Q: The target is the transcriptional regulator MntR, with this sequence: MATQPQREWHPAFEEYCEAIFELREDDVTVIQARIAERLDVSRPAVSEMIRRMERSDIVTIDAGTIRLTDDGLALAETVVRRHRLAERFLTDMLGLSWADAHVEAGRWEHVISPTVEAAMTRALGEPTTCPHGNPIPGTDYNAPDTVSLDTLAIGQQFVVSRIPEELEFTPGLLQFLESSSLLPGNRGTVTASAGAEGTTVEIDGRAVEIDGFASTRILVSAL

The starting minibinder has this one: SEEDEEEYFKEFMEPIESVIEIAKKKGFPKRNRRAVKKFIKLIYEVLKDEEDKEAAKELLSQL

Predicted starting complex, target first:
């Protein structure tokens, strides 16, 4: 009989809550198979942990779909906020690449105290988004009107708004997007389109070929 | 709580020192270094434990 102190969550609860939150944020149906893929763990391990989280009132399960309870959401928002603040700090102040910052933020999210969190927020100037444009929970983020990049016509201009979390889990993709100037706030033009199969853009004077997995998920403001 | 806050800070010191060393090797612009010092000073002003305050001062001396 392994028990947790009443005021402590099992360490894995933070990782699972974070994954569930991010899948929901990206409009991906939250089922155990998706969690297993995101966390790179076996389906039996996910099933056992989800059952444990359900018993702890952190999640509910309805027809195989997993949802965070109020307590689960509070935990998830705390972890995601710490992660995204850490990414902003690591990139803006310490100059790490998006890819390196993402890895390091995964460590920091478990050890940032409320005091450090408040100090980071103040030092960063009250940011509302991470470096990739994803909202920091608990801030006054105002979502702009966006569409997916793949829906734009050839010749249409856009401003990059958000790189969803799902793209961060494809090896090498985050580094590719950053090095290709696909940064929130940057302006580009669609120069070729194969619809959902891919989009070519010109940004910072360079042609960038973006495959369908990325172009259907990157959110932009059309100009 | 204060005990939880101090435990978090002790666990945070090793990661932050490691990343600062990496940043120094990549070139640490004066503007960014000033911002990190300001951040550490904000933490220092709210710490209550003398050992934690000394750890923060040591981190500042590395910048």
């Amino acid at each position: 009989m392994a028990t947790q102190p009443q005021r402590e969550w099992h360490p894995a609860f933070e990782e699972y809550c974070e994954a569930i939150f991010e899948l929901r944020e990206d409009d991906v149906t939250v089922i155990q198979a998706r969690i297993a893929e995101r966390l790179d763990v076996s389906r039996p391990a996910v099933s056992e942990m989800i059952r444990r989280m359900e018993r702890s009132d952190i999640v509910t399960i309805d027809a195989g779909t997993i949802r965070l309870t109020d307590d689960g959401l509070a935990l998830a928002e705390t972890v995601v906020r710490r992660h995204r603040l850490a990414e902003r700090f690591l990139t803006d102040m310490l100059g790490l690449s998006w890819a390196d910052a993402h890895v390091e933020a995964g460590r920091w999210e478990h050890v940032i105290s409320p005091t450090v969190e408040a100090a980071m927020t103040r030092a960063l100037g009250e940011p509302t988004t991470c470096p990739h444009g994803n909202p920091i929970p608990g801030t006054d983020y105002n979502a702009p009107d966006t569409v997916s990049l793949d829906t734009l016509a050839i010749g249409q201009q856009f401003v990059v708004s958000r790189i969803p979390e799902e793209l961060e889990f494809t090896p090498g993709l985050l580094q590719f997007l950053e090095s290709s100037s696909l940064l929130p706030g940057n302006r580009g033009t669609v120069t070729a389109s194969a619809g959902a199969e891919g989009t070519t853009v010109e940004i910072d004077g360079r042609a960038v070929e973006i495959d369908g997995f990325a172009s259907t998920r990157i959110l932009v403001s059309a100009l | 709580s204060e005990e939880d806050e101090e435990e978090y800070f002790k666990e945070f010191m090793e990661p932050i020192e490691s990343v600062i060393e990496i940043a120094k090797k990549k070139g640490f612009p004066k503007r960014n270094r000033r911002a990190v010092k300001k951040f550490i000073k904000l933490i220092y002003e709210v710490l209550k434990d003398e050992e934690d305050k000394e750890a923060a001062k040591e981190l500042l001396s590395q910048l």

A: Every structure and binding outcome here comes from computation, not from experimental measurement.

Q: True or false: E5L/F12L would boost the binder's affinity for the target.

A: False; predicted affinity goes down, and the starting sequence remains the working design. Both swaps are in the binder's first helix. Glu5 hydrogen-bonds to the target's Ser113 and Thr115, while Phe12 rests against the target's Trp108 and Val116. Leucine's side chain cannot form hydrogen bonds, and it offers less surface than a phenyl ring. Either change could be responsible, but the variant has no reliable placement on the target, so its new contacts are unknown.

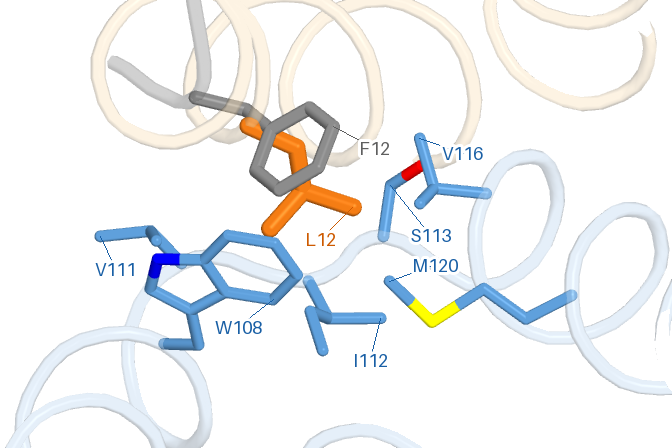
F12L is overlaid on the earlier design's pose near the target's Trp108 and Val116, with the old side chain gray, the new one orange and target residues blue. Only one of the repeated predictions is pictured each time, with dashes for its possible hydrogen bonds; the text goes by what most predictions agree on, which may be fewer bonds.

Q: Does the F28Y variant bind more tightly or more loosely than the working design?

A: More loosely, according to the prediction, so the swap is dropped. Phe28 sits in a binder loop and leans on the target's Leu94. Tyrosine keeps the ring and adds a hydroxyl, a polar group that may be poorly accommodated beside a greasy side chain. That is only an inference, since the variant's bound position is uncertain.

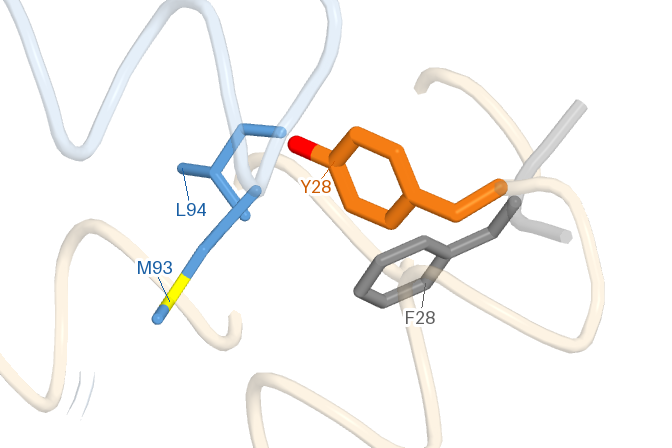
F28Y is shown with the target's Met93 and Leu94.

Q: Would E5L alone tighten or loosen the grip on the target?

A: It is predicted to loosen it, and Glu5 stays. So this swap is unfavorable even with the binder's Phe12 intact, though that does not clear F12L. No dependable bound structure emerges, but a plausible cost in this design is the loss of glutamate's hydrogen bonds to the target's Ser113 and Thr115.

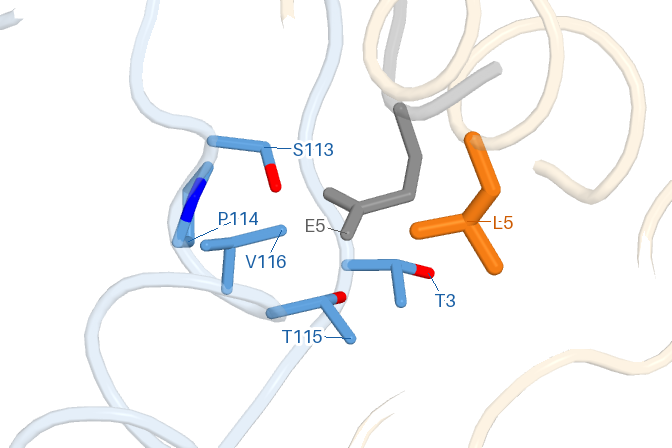
E5L is shown with the target's Ser113, Pro114 and Thr115.

Q: What's E5M/F39I likely to do to binding?

A: Likely diminish it, so neither swap is kept. Methionine, like leucine, is a poor substitute for the hydrogen bonding of the binder's Glu5. Phe39, in the binder's second helix, lies in a hydrophobic patch made of the target's Phe89, Ala119, Met120 and Ala123, and the shorter, branched isoleucine may not fill it. The complex is too uncertain to show either effect, and the two swaps cannot be judged separately.

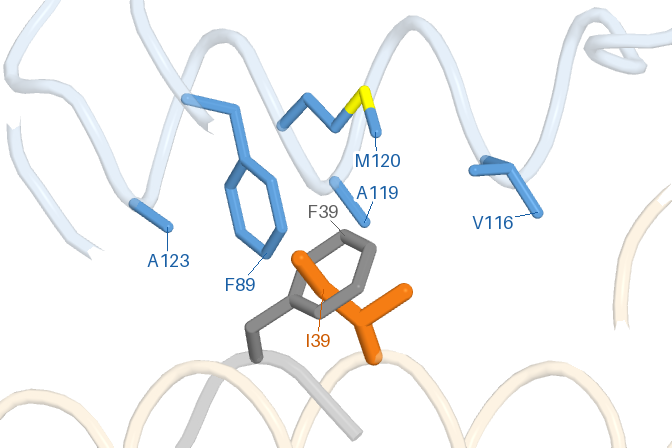
F39I is shown among the target's Phe89, Ala119, Met120 and Ala123.

Q: True or false: K26E would raise affinity.

A: False; computed affinity falls, and the working design is unchanged. Lys26, in the binder's first helix, forms a salt bridge with the target's Asp100. Glutamate reverses the charge, which presumably turns an attraction into a repulsion, although where the new side chain ends up is unresolved.

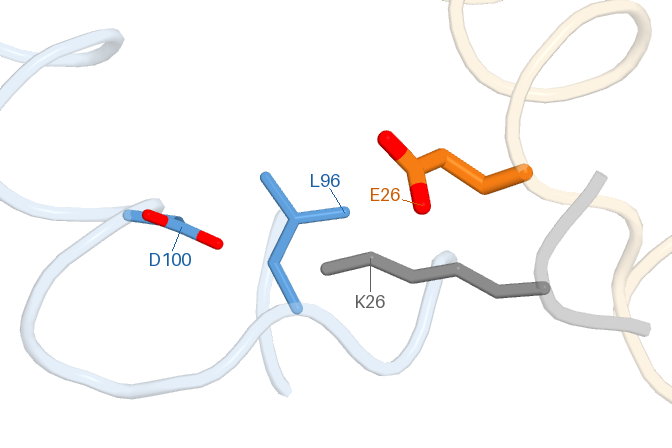
K26E is shown with the target's Leu96 and Asp100.

Q: Does I16L make the binder hold on more tightly or more loosely?

A: Far more tightly, by prediction, and this becomes the working design. Position 16 is in the binder's first helix and touches the target's Trp108 both before and after, so the contacts alone don't explain so large a gain. The two side chains are the same size, but leucine branches farther from the backbone and generally suits a helix better. It may steady the helix or fit more comfortably against the tryptophan.

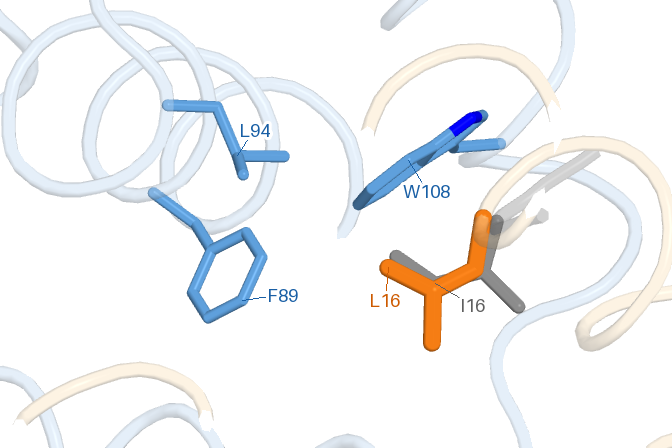
I16L is shown with the target's Phe89, Leu94 and Trp108.

Q: Would F39Y tighten or loosen the grip?

A: Loosen it greatly in the prediction, so Phe39 stays. In the working design, that binder ring is surrounded by the target's Phe89, Val116, Ala119, Met120 and Ala123, all nonpolar. Burying a hydroxyl there would mean stripping away its water with no good hydrogen-bond partner in return, and it could also crowd the site. Those are possible reasons only, as the tyrosine variant cannot be placed with any assurance.

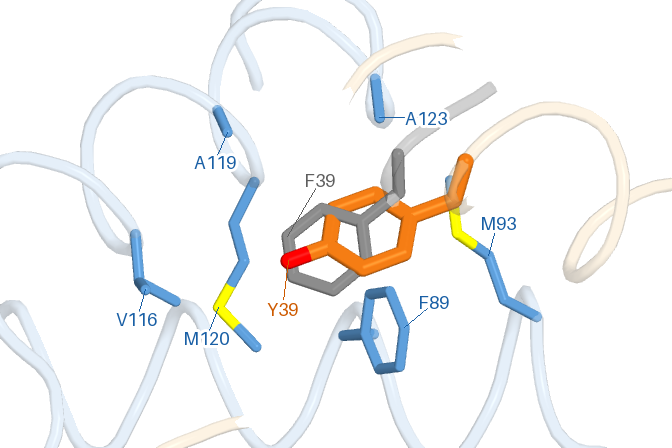
F39Y is shown among the target's Phe89, Val116, Ala119, Met120 and Ala123.

Q: What's P15H likely to do to binding?

A: Likely enhance it, and the swap joins I16L in the working design. Pro15, in the binder's first helix, touches the target's Trp108; histidine keeps that contact and also reaches the target's Arg107. Proline lacks the backbone hydrogen that a helix uses for bonding, so replacing it may also make the helix more regular.

Contacts shift elsewhere too. The binder's Phe9 now meets the target's Val116, its Tyr8 leaves the target's Ser113, and its Glu5 loses the hydrogen bonds to Ser113 and Thr115. Those bonds therefore seem dispensable in this arrangement.

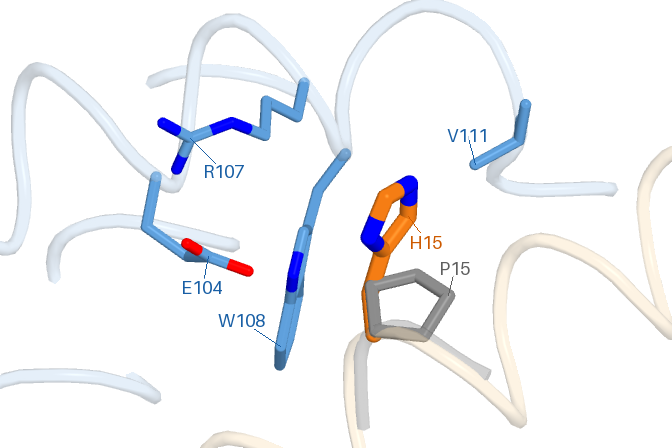
P15H is shown with the target's Arg107 and Trp108.

Q: True or false: Y8L would improve affinity.

A: False; predicted affinity stays about level, and the working design keeps Tyr8. Tyrosine and leucine at this first-helix position both lie against the target's Val111. That suggests a modest hydrophobic contact is enough here, with no special need for the ring or its hydroxyl.

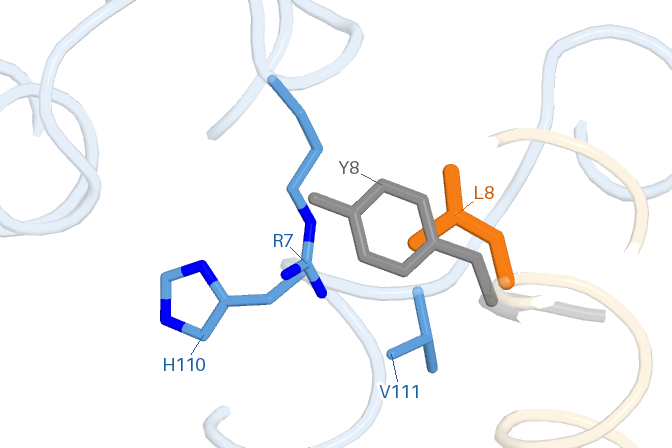
Y8L is shown with the target's Arg7, His110 and Val111.

Q: Is the D4E variant a tighter or a looser binder than the working design?

A: Neither; it is expected to bind about as well, and the swap is not carried forward. Asp4, early in the binder's first helix, has no lasting contact with the target. Glutamate carries the same charge on a longer arm and reaches the target's Arg7, but that added touch brings no evident benefit.

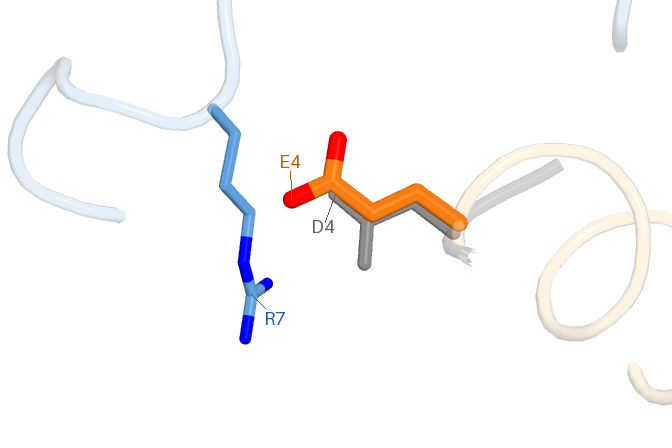
D4E is shown with the target's Arg7.

Q: Would F12I tighten or loosen the hold on the target?

A: Loosen it, as modelled, so the binder keeps Phe12. In the working design, its ring nestles among the target's Trp108, Ile112, Val116 and Met120. Isoleucine retains Trp108 and picks up Val111 but gives up the rest. The binder's Leu16 gains a contact with the target's Phe89, while its Phe9 parts from Val116. The smaller side chain appears unable to span the hydrophobic site as the ring does.

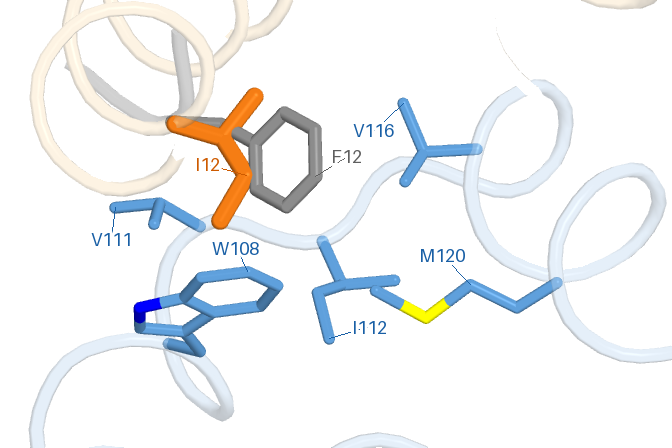
F12I is shown with the target's Trp108, Val111, Ile112, Val116 and Met120.

Q: What's F12M likely to do to binding?

A: Likely diminish it a great deal, and Phe12 again stays. Methionine touches the target's Trp108, Val111 and Val116 but misses Ile112 and Met120. The binder's Leu16 again meets the target's Phe89, and its His15 loses the target's Arg107.

Both replacements for Phe12 are hydrophobic and both lose Ile112 and Met120, which points to a need for the ring's broad, rigid shape. The contacts don't clearly explain why methionine costs so much more, though its flexibility may contribute.

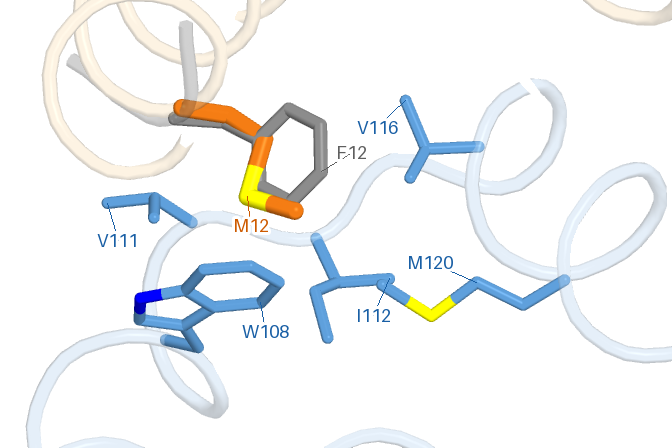
F12M is shown with the target's Trp108, Val111, Ile112, Val116 and Met120.

Q: True or false: I20V/A35R would boost affinity.

A: True, predicted affinity goes up, and both swaps enter the working design. Position 20, in the binder's first helix, only grazes the target's Leu94, whether it holds isoleucine or valine. Position 35, in the second helix, rests on the target's Met93 as either alanine or arginine. Arginine's long stem could cover more of that methionine while leaving its charge in water. Still, the partners are unchanged and don't account for the gain, and neither swap appears alone, so the credit belongs to the pair.

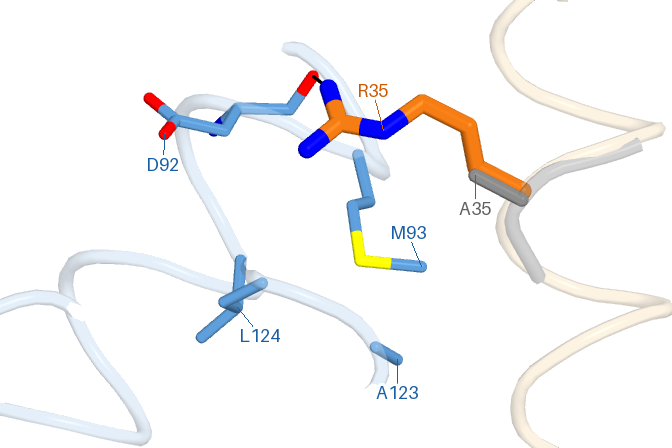
A35R is shown with the target's Asp92, Met93, Ala123 and Leu124.

Q: Does Y8L/K41R bind more tightly or more loosely than the working design?

A: Neither; computed binding is about the same, so both swaps are left out. Leucine at binder position 8 again preserves tyrosine's contact with the target's Val111. Position 41, in the second helix, stays positively charged and makes no consistent contact with the target as lysine or arginine, which fits the lack of change.

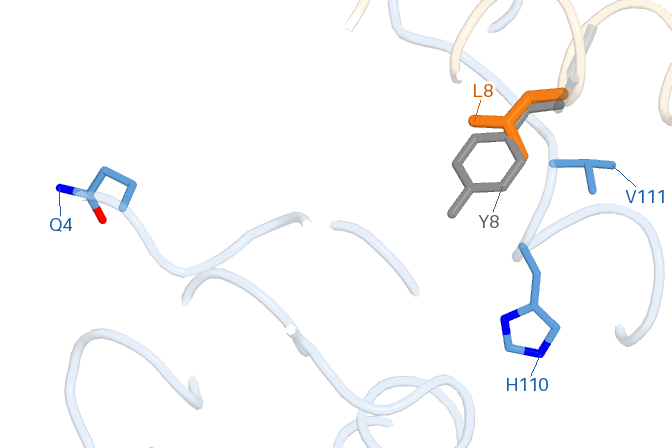
Y8L is shown with the target's Gln4, His110 and Val111.

Q: Would E5D/F39G tighten or loosen the grip?

A: It is predicted to loosen it sharply, and the working design stands. The binder's Glu5 now only brushes the target's Ser113 and Pro114, and aspartate shortens it without altering the charge. Glycine removes the whole Phe39 side chain from the target's Phe89, Val116, Ala119, Met120 and Ala123, and it tends to destabilize helices. That makes F39G the more suspect on chemical grounds, but the swaps come together and yield no trustworthy complex, so the cause is unsettled.

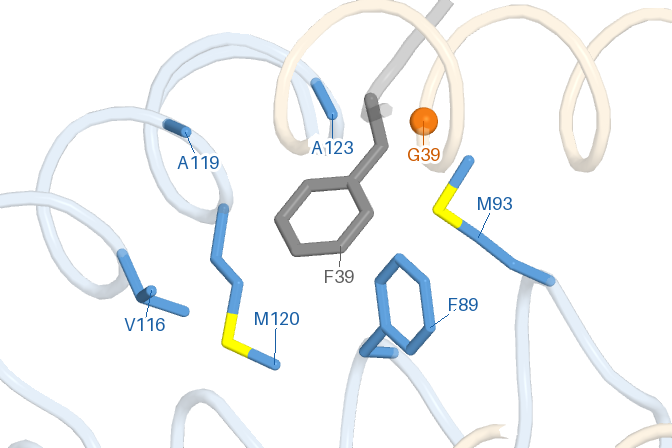
F39G is shown among the target's Phe89, Val116, Ala119, Met120 and Ala123.

Q: Which design comes out best overall?

A: The one carrying P15H/I16L/I20V/A35R. It is predicted to bind far better than the start, and its interface is modelled with confidence. Its sequence is: SEEDEEEYFKEFMEHLESVVEIAKKKGFPKRNRRRVKKFIKLIYEVLKDEEDKEAAKELLSQL

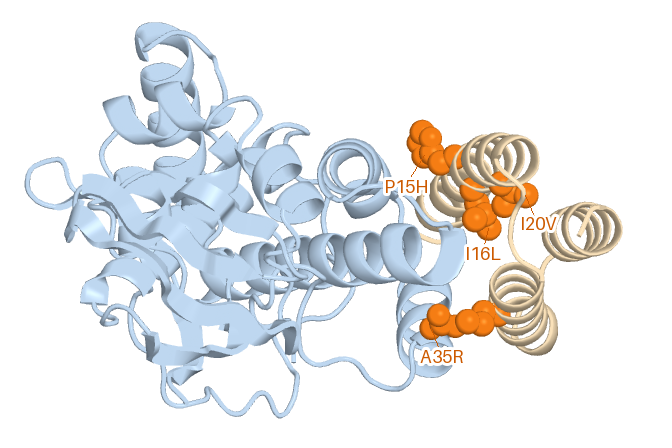
The whole final complex is shown with the target pale blue, the binder pale orange and the side chains that differ from the start as orange spheres.

Q: What does this target want from a binder?

A: The predictions favor a mostly hydrophobic face spread over two helices and anchored by two phenylalanines. The binder's Phe12 covers the target's Trp108, Ile112, Val116 and Met120, and its Phe39 covers Phe89, Val116, Ala119, Met120 and Ala123. Beside the target's Trp108, they favor leucine over isoleucine at binder position 16 and histidine over proline at 15.

Around the target's Met93 and Leu94, they favor the binder's Phe28 over tyrosine, and Val20 with Arg35 as a pair. The binder's Val19, Val36, Leu42 and Ile43 extend the nonpolar face, though no swap tests them. Position 8 accepts tyrosine or leucine, and charge-preserving swaps at 4 and 41 seem to matter little.

They weigh against trading either anchor ring for a smaller or more flexible side chain, adding a hydroxyl at 28 or 39, and putting a negative charge at 26, which faces the target's Asp100 in the starting design. They also disfavor a nonpolar replacement for the binder's Glu5, at least while it hydrogen-bonds to the target.